Minibinder design against a bacterial AP2/ERF domain-containing protein

Target sequence: MAYRLKYRTKDRSTDYFFSFEQKGREWRAYIEWQPSYNNRATDAHSTHRRSDGNRKYVCWNHPLKSLEEAKKVAALWADNTQKYIRTGQKF

Starting binder sequence: QSYFTIDLNELPGLPASSLEAVALRLARAAGADVDDARRFFAGVSDEEAFDVFFAFVPSLHSRYPGMDWDEDDRILNEAIRRARAR

This is the structural model for those sequences.
């Protein structure tokens, strides 16, 4: 079962689209759409993403144990990503 | 005030005609070509409809960055309200 939502970044510059899926005991926030990185580095470490086939999901510093935690982390990731795209500031 | 989310879980239950209607309203609000939006949904089944919708809507944000994002949210929230009332 997948939950889908749209998140508007704090700077109100764009929306991000996520699907949340439970995988075993943890949840994943799949990035269904995000703005282009433009000329910023896109490697997994710079962007905090992991691959699952052709899909990417948010990689954070701890497992996501609930849907609500996954939603919070996705929002933080989106805001940090938008700042990274805008300024180059890594997170 | 900081974070804004719209939970889209109610929309997968809508038929293709309803999701197309919402997409056409979003396209109109963005200033997009409404006929192109109609073609995007041509022949789309009820089973495919939400995936097509979910592909279409983010593309408007890319192509029309000056769109009224609050109007976008109002259109989506109305669609959710209608889906819940079924």
């Amino acid at each position: 079962m997948a939950y889908r939502l749209k998140y508007r970044t704090k700077d109100r510059s764009t929306d991000y689209f996520f699907s949340f899926e439970q995988k075993g005991r943890e949840w994943r926030a799949y990035i269904e759409w995000q703005p282009s990185y433009n000329n910023r580095a896109t490697d997994a470490h710079s962007t905090h993403r992991r691959s699952d086939g052709n899909r990417k999901y948010v990689c954070w510093n701890h497992p996501l144990k609930s849907l609500e935690e996954a939603k919070k982390v996705a929002a933080l990731w989106a805001d940090n990503t938008q700042k990274y795209i805008r300024t180059g500031q890594k997170f | 005030q900081s974070y804004f989310t719209i939970d889209l879980n109610e929309l997968p239950g809508l038929p293709a005609s309803s999701l197309e209607a919402v997409a056409l309203r979003l396209a109109r609000a963005a200033g997009a070509d409404v006929d192109d939006a109609r073609r995007f949904f041509a022949g789309v089944s009820d089973e495919e409809a939400f995936d097509v919708f979910f592909a279409f809507v983010p593309s408007l944000h890319s192509r029309y960055p000056g769109m009224d994002w609050d109007e976008d949210d109002r259109i989506l929230n109305e669609a959710i309200r209608r889906a819940r009332a079924r």

All structures and effects on binding described here were computed rather than measured.

Design 1. H61Y replaced a histidine in the binder's third helix that lay against target D15 and hydrogen-bonded to it. The design ranked about level with the starting binder, which remained the baseline. Tyrosine kept both interactions and also reached target F17 and W33. The larger ring evidently fitted, but the extra aromatic contact brought no predicted benefit.

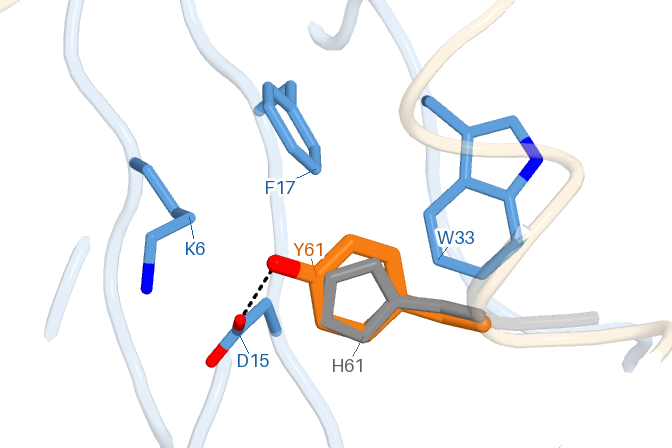
H61Y beside target K6, D15, F17 and W33, with the old side chain in gray, the new one in orange and target residues in blue. In every panel, a dashed line is a polar contact in that particular model; the text follows the consensus of the predictions, so the two can differ.

Design 2. L76Q put a polar amide in the binder's fourth helix, where leucine had rested against target K6. The substitution was expected to hurt and was not kept. No reliable pose emerged, so the explanation is tentative: leucine may suit the hydrocarbon stem of the lysine better, or may support the binder's own fold.

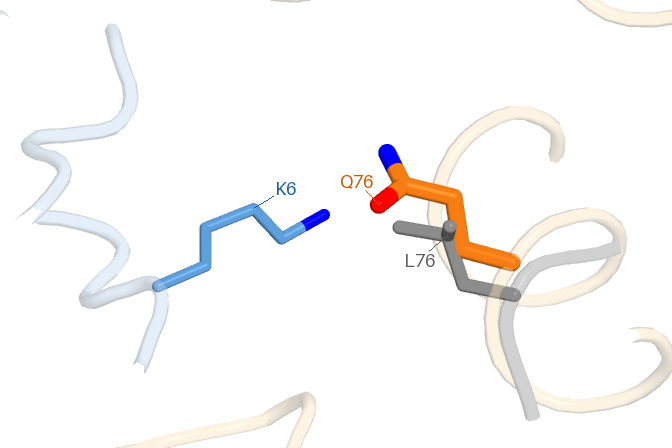
L76Q shown with target K6.

Design 3. T5Y enlarged a residue on the binder's strand whose threonine had touched only target L5. This design ranked higher and became the baseline. Tyrosine retained L5, extended to target Y7, F20, K71 and A75, and hydrogen-bonded to the backbone of the last two. Binder Y3 also met target K72 and A75, and binder Q1 bonded to target K10, although binder L8 left target L5. The gain probably came from a ring long enough to span the target's strand and helix, with a hydroxyl to anchor its tip.

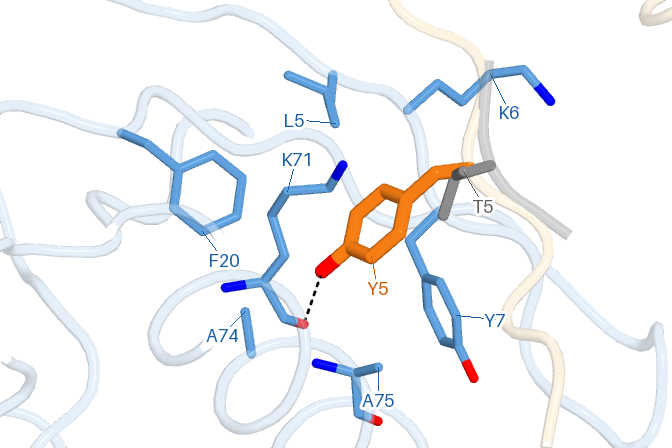
T5Y among target L5, K6, Y7, F20, K71, A74 and A75.

Design 4. Y5E exchanged that tyrosine, with its contacts from target L5 across to K71 and A75, for glutamate. The design fell far below the baseline and was dropped. Glutamate touched only L5, and the binder's Q1 and Y3 lost contacts too. Despite the nearby K71, no salt bridge formed, suggesting that this largely nonpolar site was a poor place for a carboxylate.

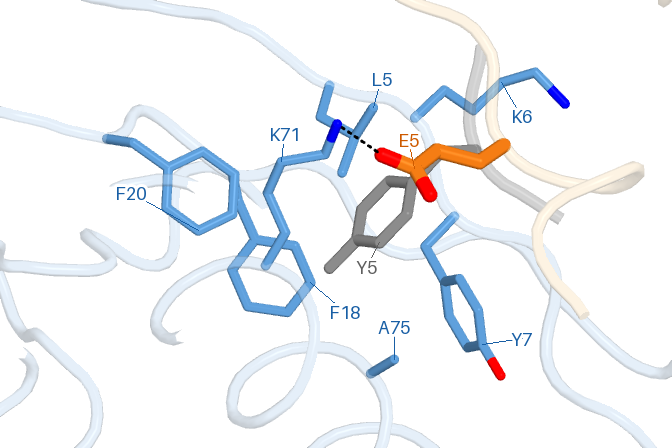
Y5E among target L5, K6, Y7, F18, F20, K71 and A75.

Design 5. H61P placed proline in the third helix, at the histidine that bonded to target D15. It was predicted to be damaging, and the baseline stood. Proline made no stable contact with the target, and binder Y5 lost its F20 contact and its bond to A75. Since tyrosine had been tolerated here, the likely causes were the missing bond to D15 and proline's tendency to distort a helix.

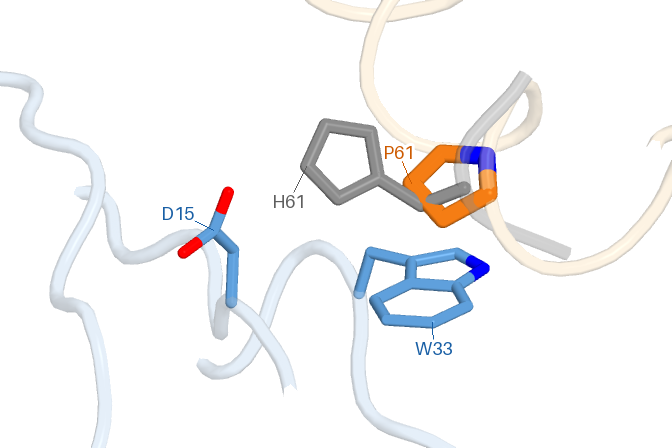
H61P near target D15 and W33.

Design 6. L8F changed the loop residue just after the binder's strand, where leucine touched target F17 and made a backbone hydrogen bond with target R4. The substitution was predicted to be advantageous and joined T5Y in the baseline. Phenylalanine kept the backbone bond and lay along target R4, L5 and K6. Binder D7 gained a salt bridge to target K71 and binder F54 reached L5, while Y5 gave up F20 and its bond to A75, and Q1 its bond to K10. The broad ring probably covered the target's strand more fully and may have repositioned its neighbors.

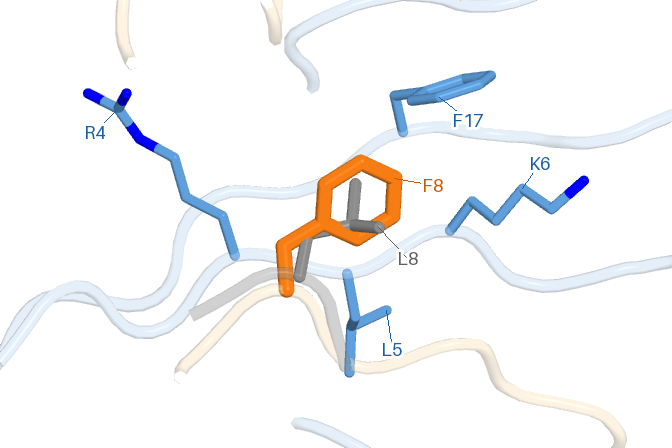
L8F with target R4, L5, K6 and F17.

Design 7. F54H altered a third-helix phenylalanine that sat against target R4, L5, F17 and E32. The design ranked much lower and was set aside. Its pose was too uncertain for new contacts to be assigned. A smaller, more polar ring plausibly failed to fill the space beside F17 and the nonpolar stems of the charged residues.

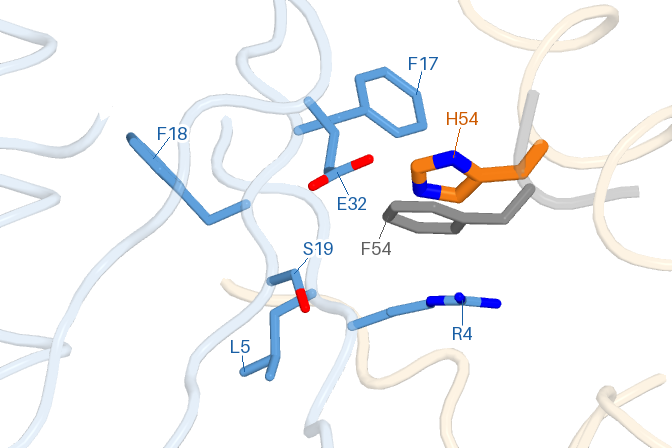
F54H with target R4, L5, F17, F18, S19 and E32.

Design 8. D51N removed the charge from a third-helix aspartate that formed a salt bridge with target R4. The ranking hardly moved, so aspartate stayed. Asparagine hydrogen-bonded to the same arginine, and binder D7 picked up contact with target L5. A neutral polar partner for R4 appeared to be sufficient here.

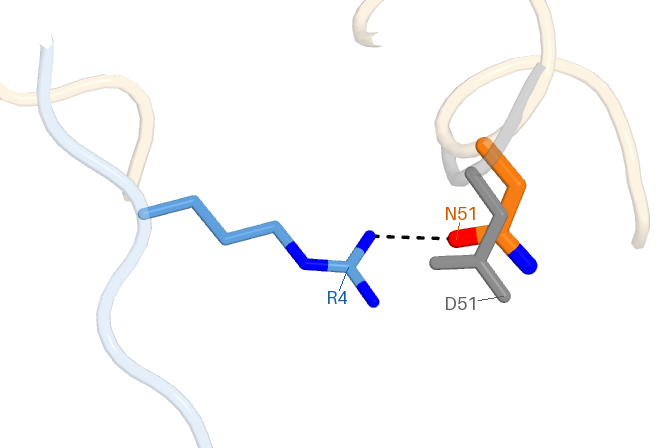
D51N beside target R4.

Design 9. D7E lengthened the acidic residue on the binder's strand that paired with target K71. Expected to help binding, it was carried into the baseline alongside T5Y and L8F. Glutamate preserved the salt bridge and also packed against target L5. The extra methylene probably let the side chain lie across the leucine while reaching the lysine more comfortably.

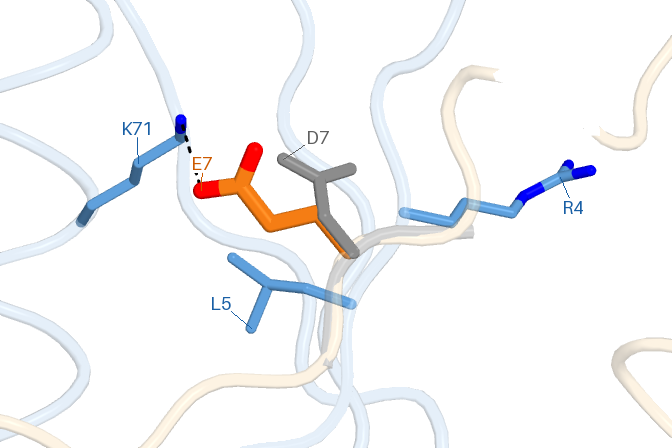
D7E with target R4, L5 and K71.

Design 10. F8L restored the original leucine in place of the ring that covered target R4, L5 and K6. The design ranked far lower, and phenylalanine was retained. Leucine kept the backbone bond to R4 but packed only on L5, and new contacts from binder N9 to target Y3 and R4 did not compensate. Together with design 6, this pointed to the ring's wider coverage as the source of its advantage.

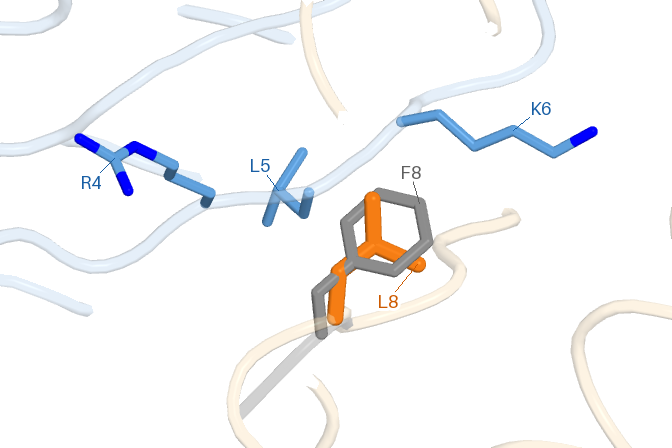
F8L with target R4, L5 and K6.

Design 11. P58L replaced a third-helix proline that touched target F17 and W33. The substitution was predicted to be tolerated, without gain, and was not adopted. Leucine contacted F17 and E32, while binder H61 took up W33 and binder L76 lost target K6. The contacts seemed to be redistributed rather than improved.

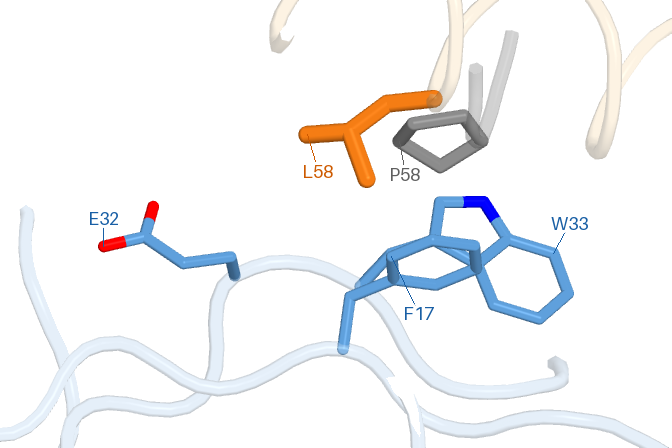
P58L with target F17, E32 and W33.

Design 12. H61Y was tested again on the current baseline, in which the histidine rested on target D15 without a hydrogen bond. Once more the ranking was essentially unchanged, and histidine stayed. Tyrosine bonded to target K6 and D15 and packed on D15, F17 and W33, and binder S62 bonded to W33. The contacts did not explain why this richer network earned nothing.

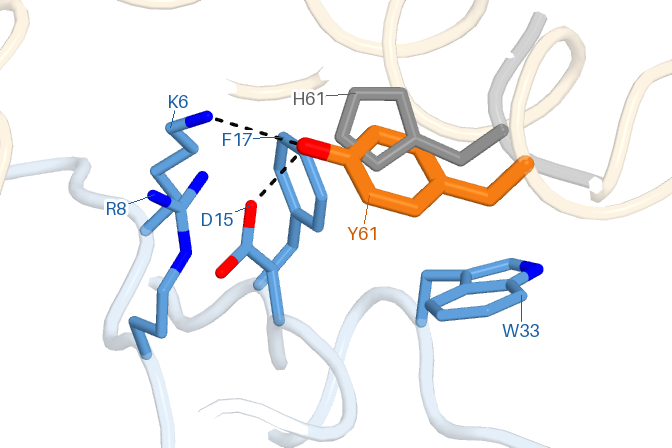
H61Y with target K6, R8, D15, F17 and W33.

Design 13. E7M put an uncharged, flexible side chain where glutamate touched target L5 and paired with K71. The design ranked lower and was not kept. Methionine packed on target Y3 and L5 but could not form the salt bridge. The added nonpolar contact apparently did not make up for the lost charge pair.

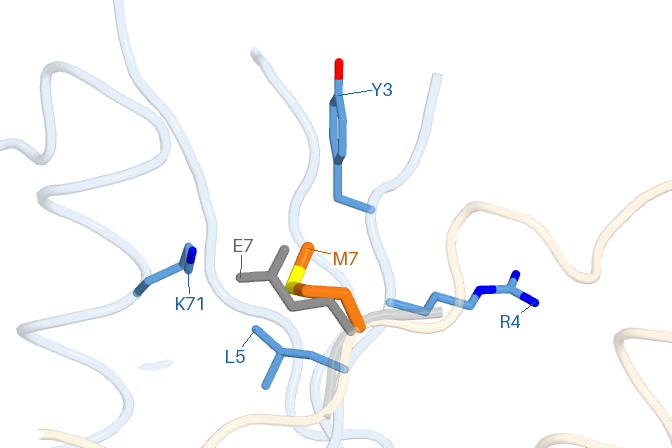
E7M with target Y3, R4, L5 and K71.

Design 14. N9S shortened a binder loop residue that only grazed target Y3 and R4. It was expected to hurt, so asparagine remained. Serine had no persistent target contact. Elsewhere, binder D70 paired with target R12, and binder D72 came near the like-charged target D15. These shifts did not clearly account for the decline, and asparagine may have helped shape the loop.

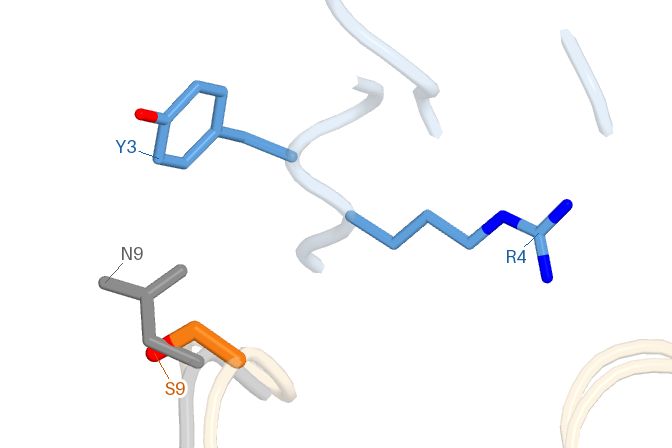
N9S near target Y3 and R4.

Design 15. Y5I introduced a branched aliphatic residue for the tyrosine that touched target L5, Y7, K71 and A75 and bonded to the K71 backbone. The substitution was predicted to be severely damaging and was discarded. Isoleucine held L5 and Y7 but fell short of the helix, and binder Y3 lost target A75. Hydrophobicity alone seemed insufficient: like threonine and glutamate, isoleucine failed to bridge strand and helix.

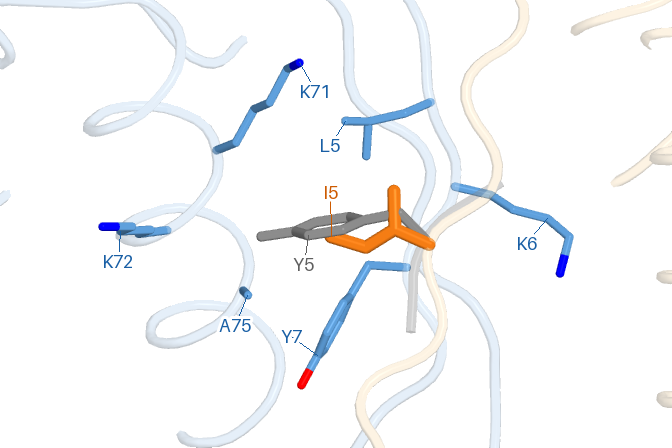
Y5I among target L5, K6, Y7, K71, K72 and A75.

Design 16. F4Y added a hydroxyl to a ring on the binder's strand, at a residue that packed on target R8 and shared a backbone hydrogen bond with it. The design ranked on a par with the baseline, which was left as it was. Tyrosine reproduced both interactions, and its hydroxyl found no target partner, so the two rings appeared interchangeable.

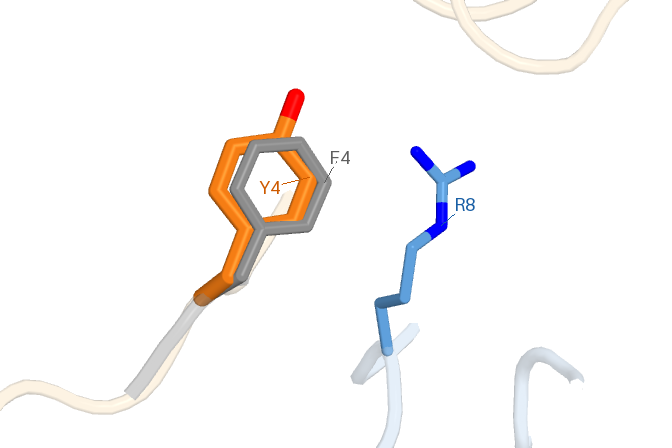
F4Y beside target R8.

Design 17. E7K reversed the charge of the binder residue that lay on target L5 and paired with K71. The ranking dropped sharply, and glutamate was kept. Lysine still touched L5, but the salt bridge was gone and a positive charge now sat near K71, probably repelling it. Binder Y5 gained contact with target K6 and F20 and a bond to A75, without rescuing the design.

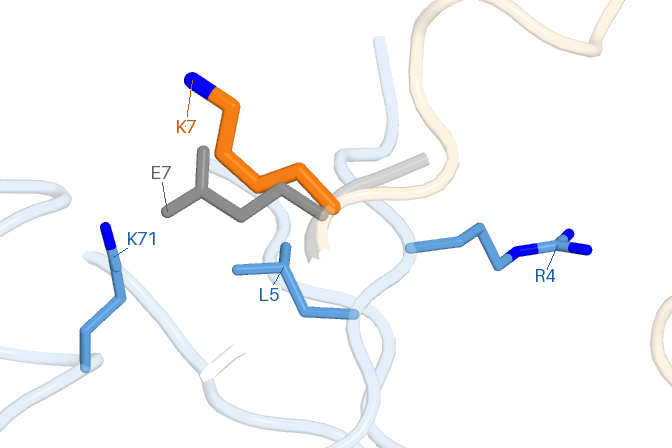
E7K with target R4, L5 and K71.

Design 18. F50Y added a hydroxyl to the third-helix phenylalanine that lay against target R4. It was predicted to make little difference and was not carried forward. Tyrosine packed on R4 in the same way, while binder N9 engaged target Y3 and R4 and binder W69 lost target T14. Either ring seemed adequate against this arginine.

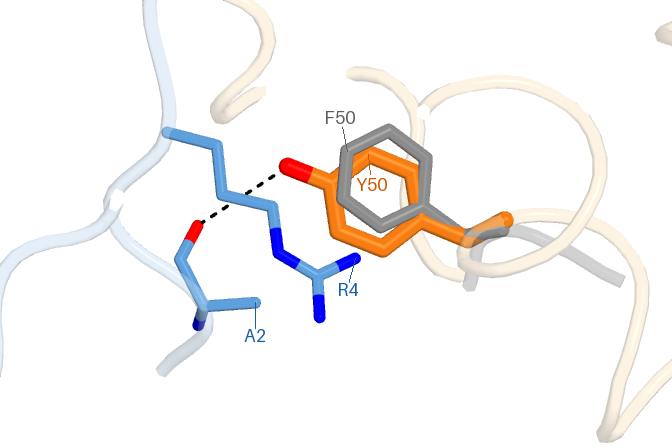
F50Y with target A2 and R4.

Design 19. E7L swapped the glutamate that contacted target L5 and K71 for leucine. This design ranked far below the baseline and was dropped. Leucine kept L5 but offered K71 no partner, and binder Y5 lost target A75. Methionine, lysine and leucine had all touched L5 and all ranked lower, which suggested that the negative charge was the important feature.

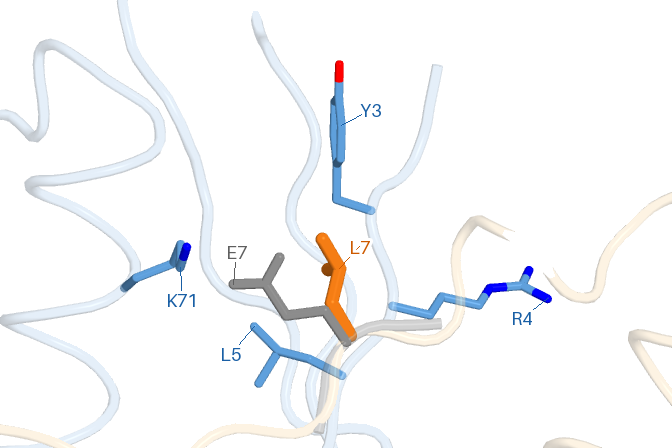
E7L with target Y3, R4, L5 and K71.

The best design overall was design 9, which combined T5Y, D7E and L8F. It ranked far higher than the starting binder, and its interface was predicted with confidence.

Final binder sequence: QSYFYIEFNELPGLPASSLEAVALRLARAAGADVDDARRFFAGVSDEEAFDVFFAFVPSLHSRYPGMDWDEDDRILNEAIRRARAR

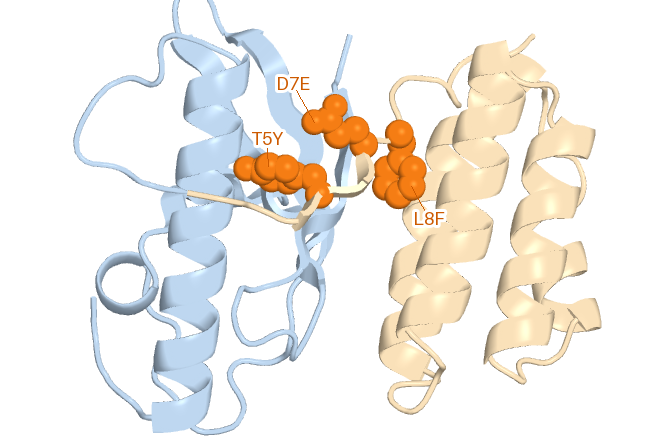
The final complex, with the target in pale blue, the binder in pale orange and the side chains that differ from the start as orange spheres.

The predictions favored a binder that paired its strand with the target's, through backbone hydrogen bonds from binder positions 4, 6 and 8 to target R8, K6 and R4. All the gains came along this stretch. Position 5 did best with tyrosine, which reached from target L5 and Y7 to K71 and A75 on the helix. Position 7 called for an acid to pair with K71, preferably glutamate, and position 8 for phenylalanine to cover R4, L5 and K6.

The binder's helices supplied the other side of the modelled interface. Phenylalanine was preferred at position 54, against target R4, F17 and E32, and leucine at 76, beside K6, although both replacements lacked a reliable pose. Binder D72 and D73 paired with target K6, D73 also paired with R8, and W69 lay on R8, T14 and D15, but these positions were never varied. There was latitude for phenylalanine or tyrosine at 4 and 50, aspartate or asparagine at 51, proline or leucine at 58, and histidine or tyrosine at 61.

The predictions argued against shorter or acidic side chains at 5, neutral or positive ones at 7, leucine at 8, serine at 9, proline at 61, and more polar replacements at 54 and 76. Extra contacts alone did not reliably raise the ranking. The favored design combined aromatic coverage of the target's strand with a backbone hydrogen bond and a salt bridge to K71 on its helix.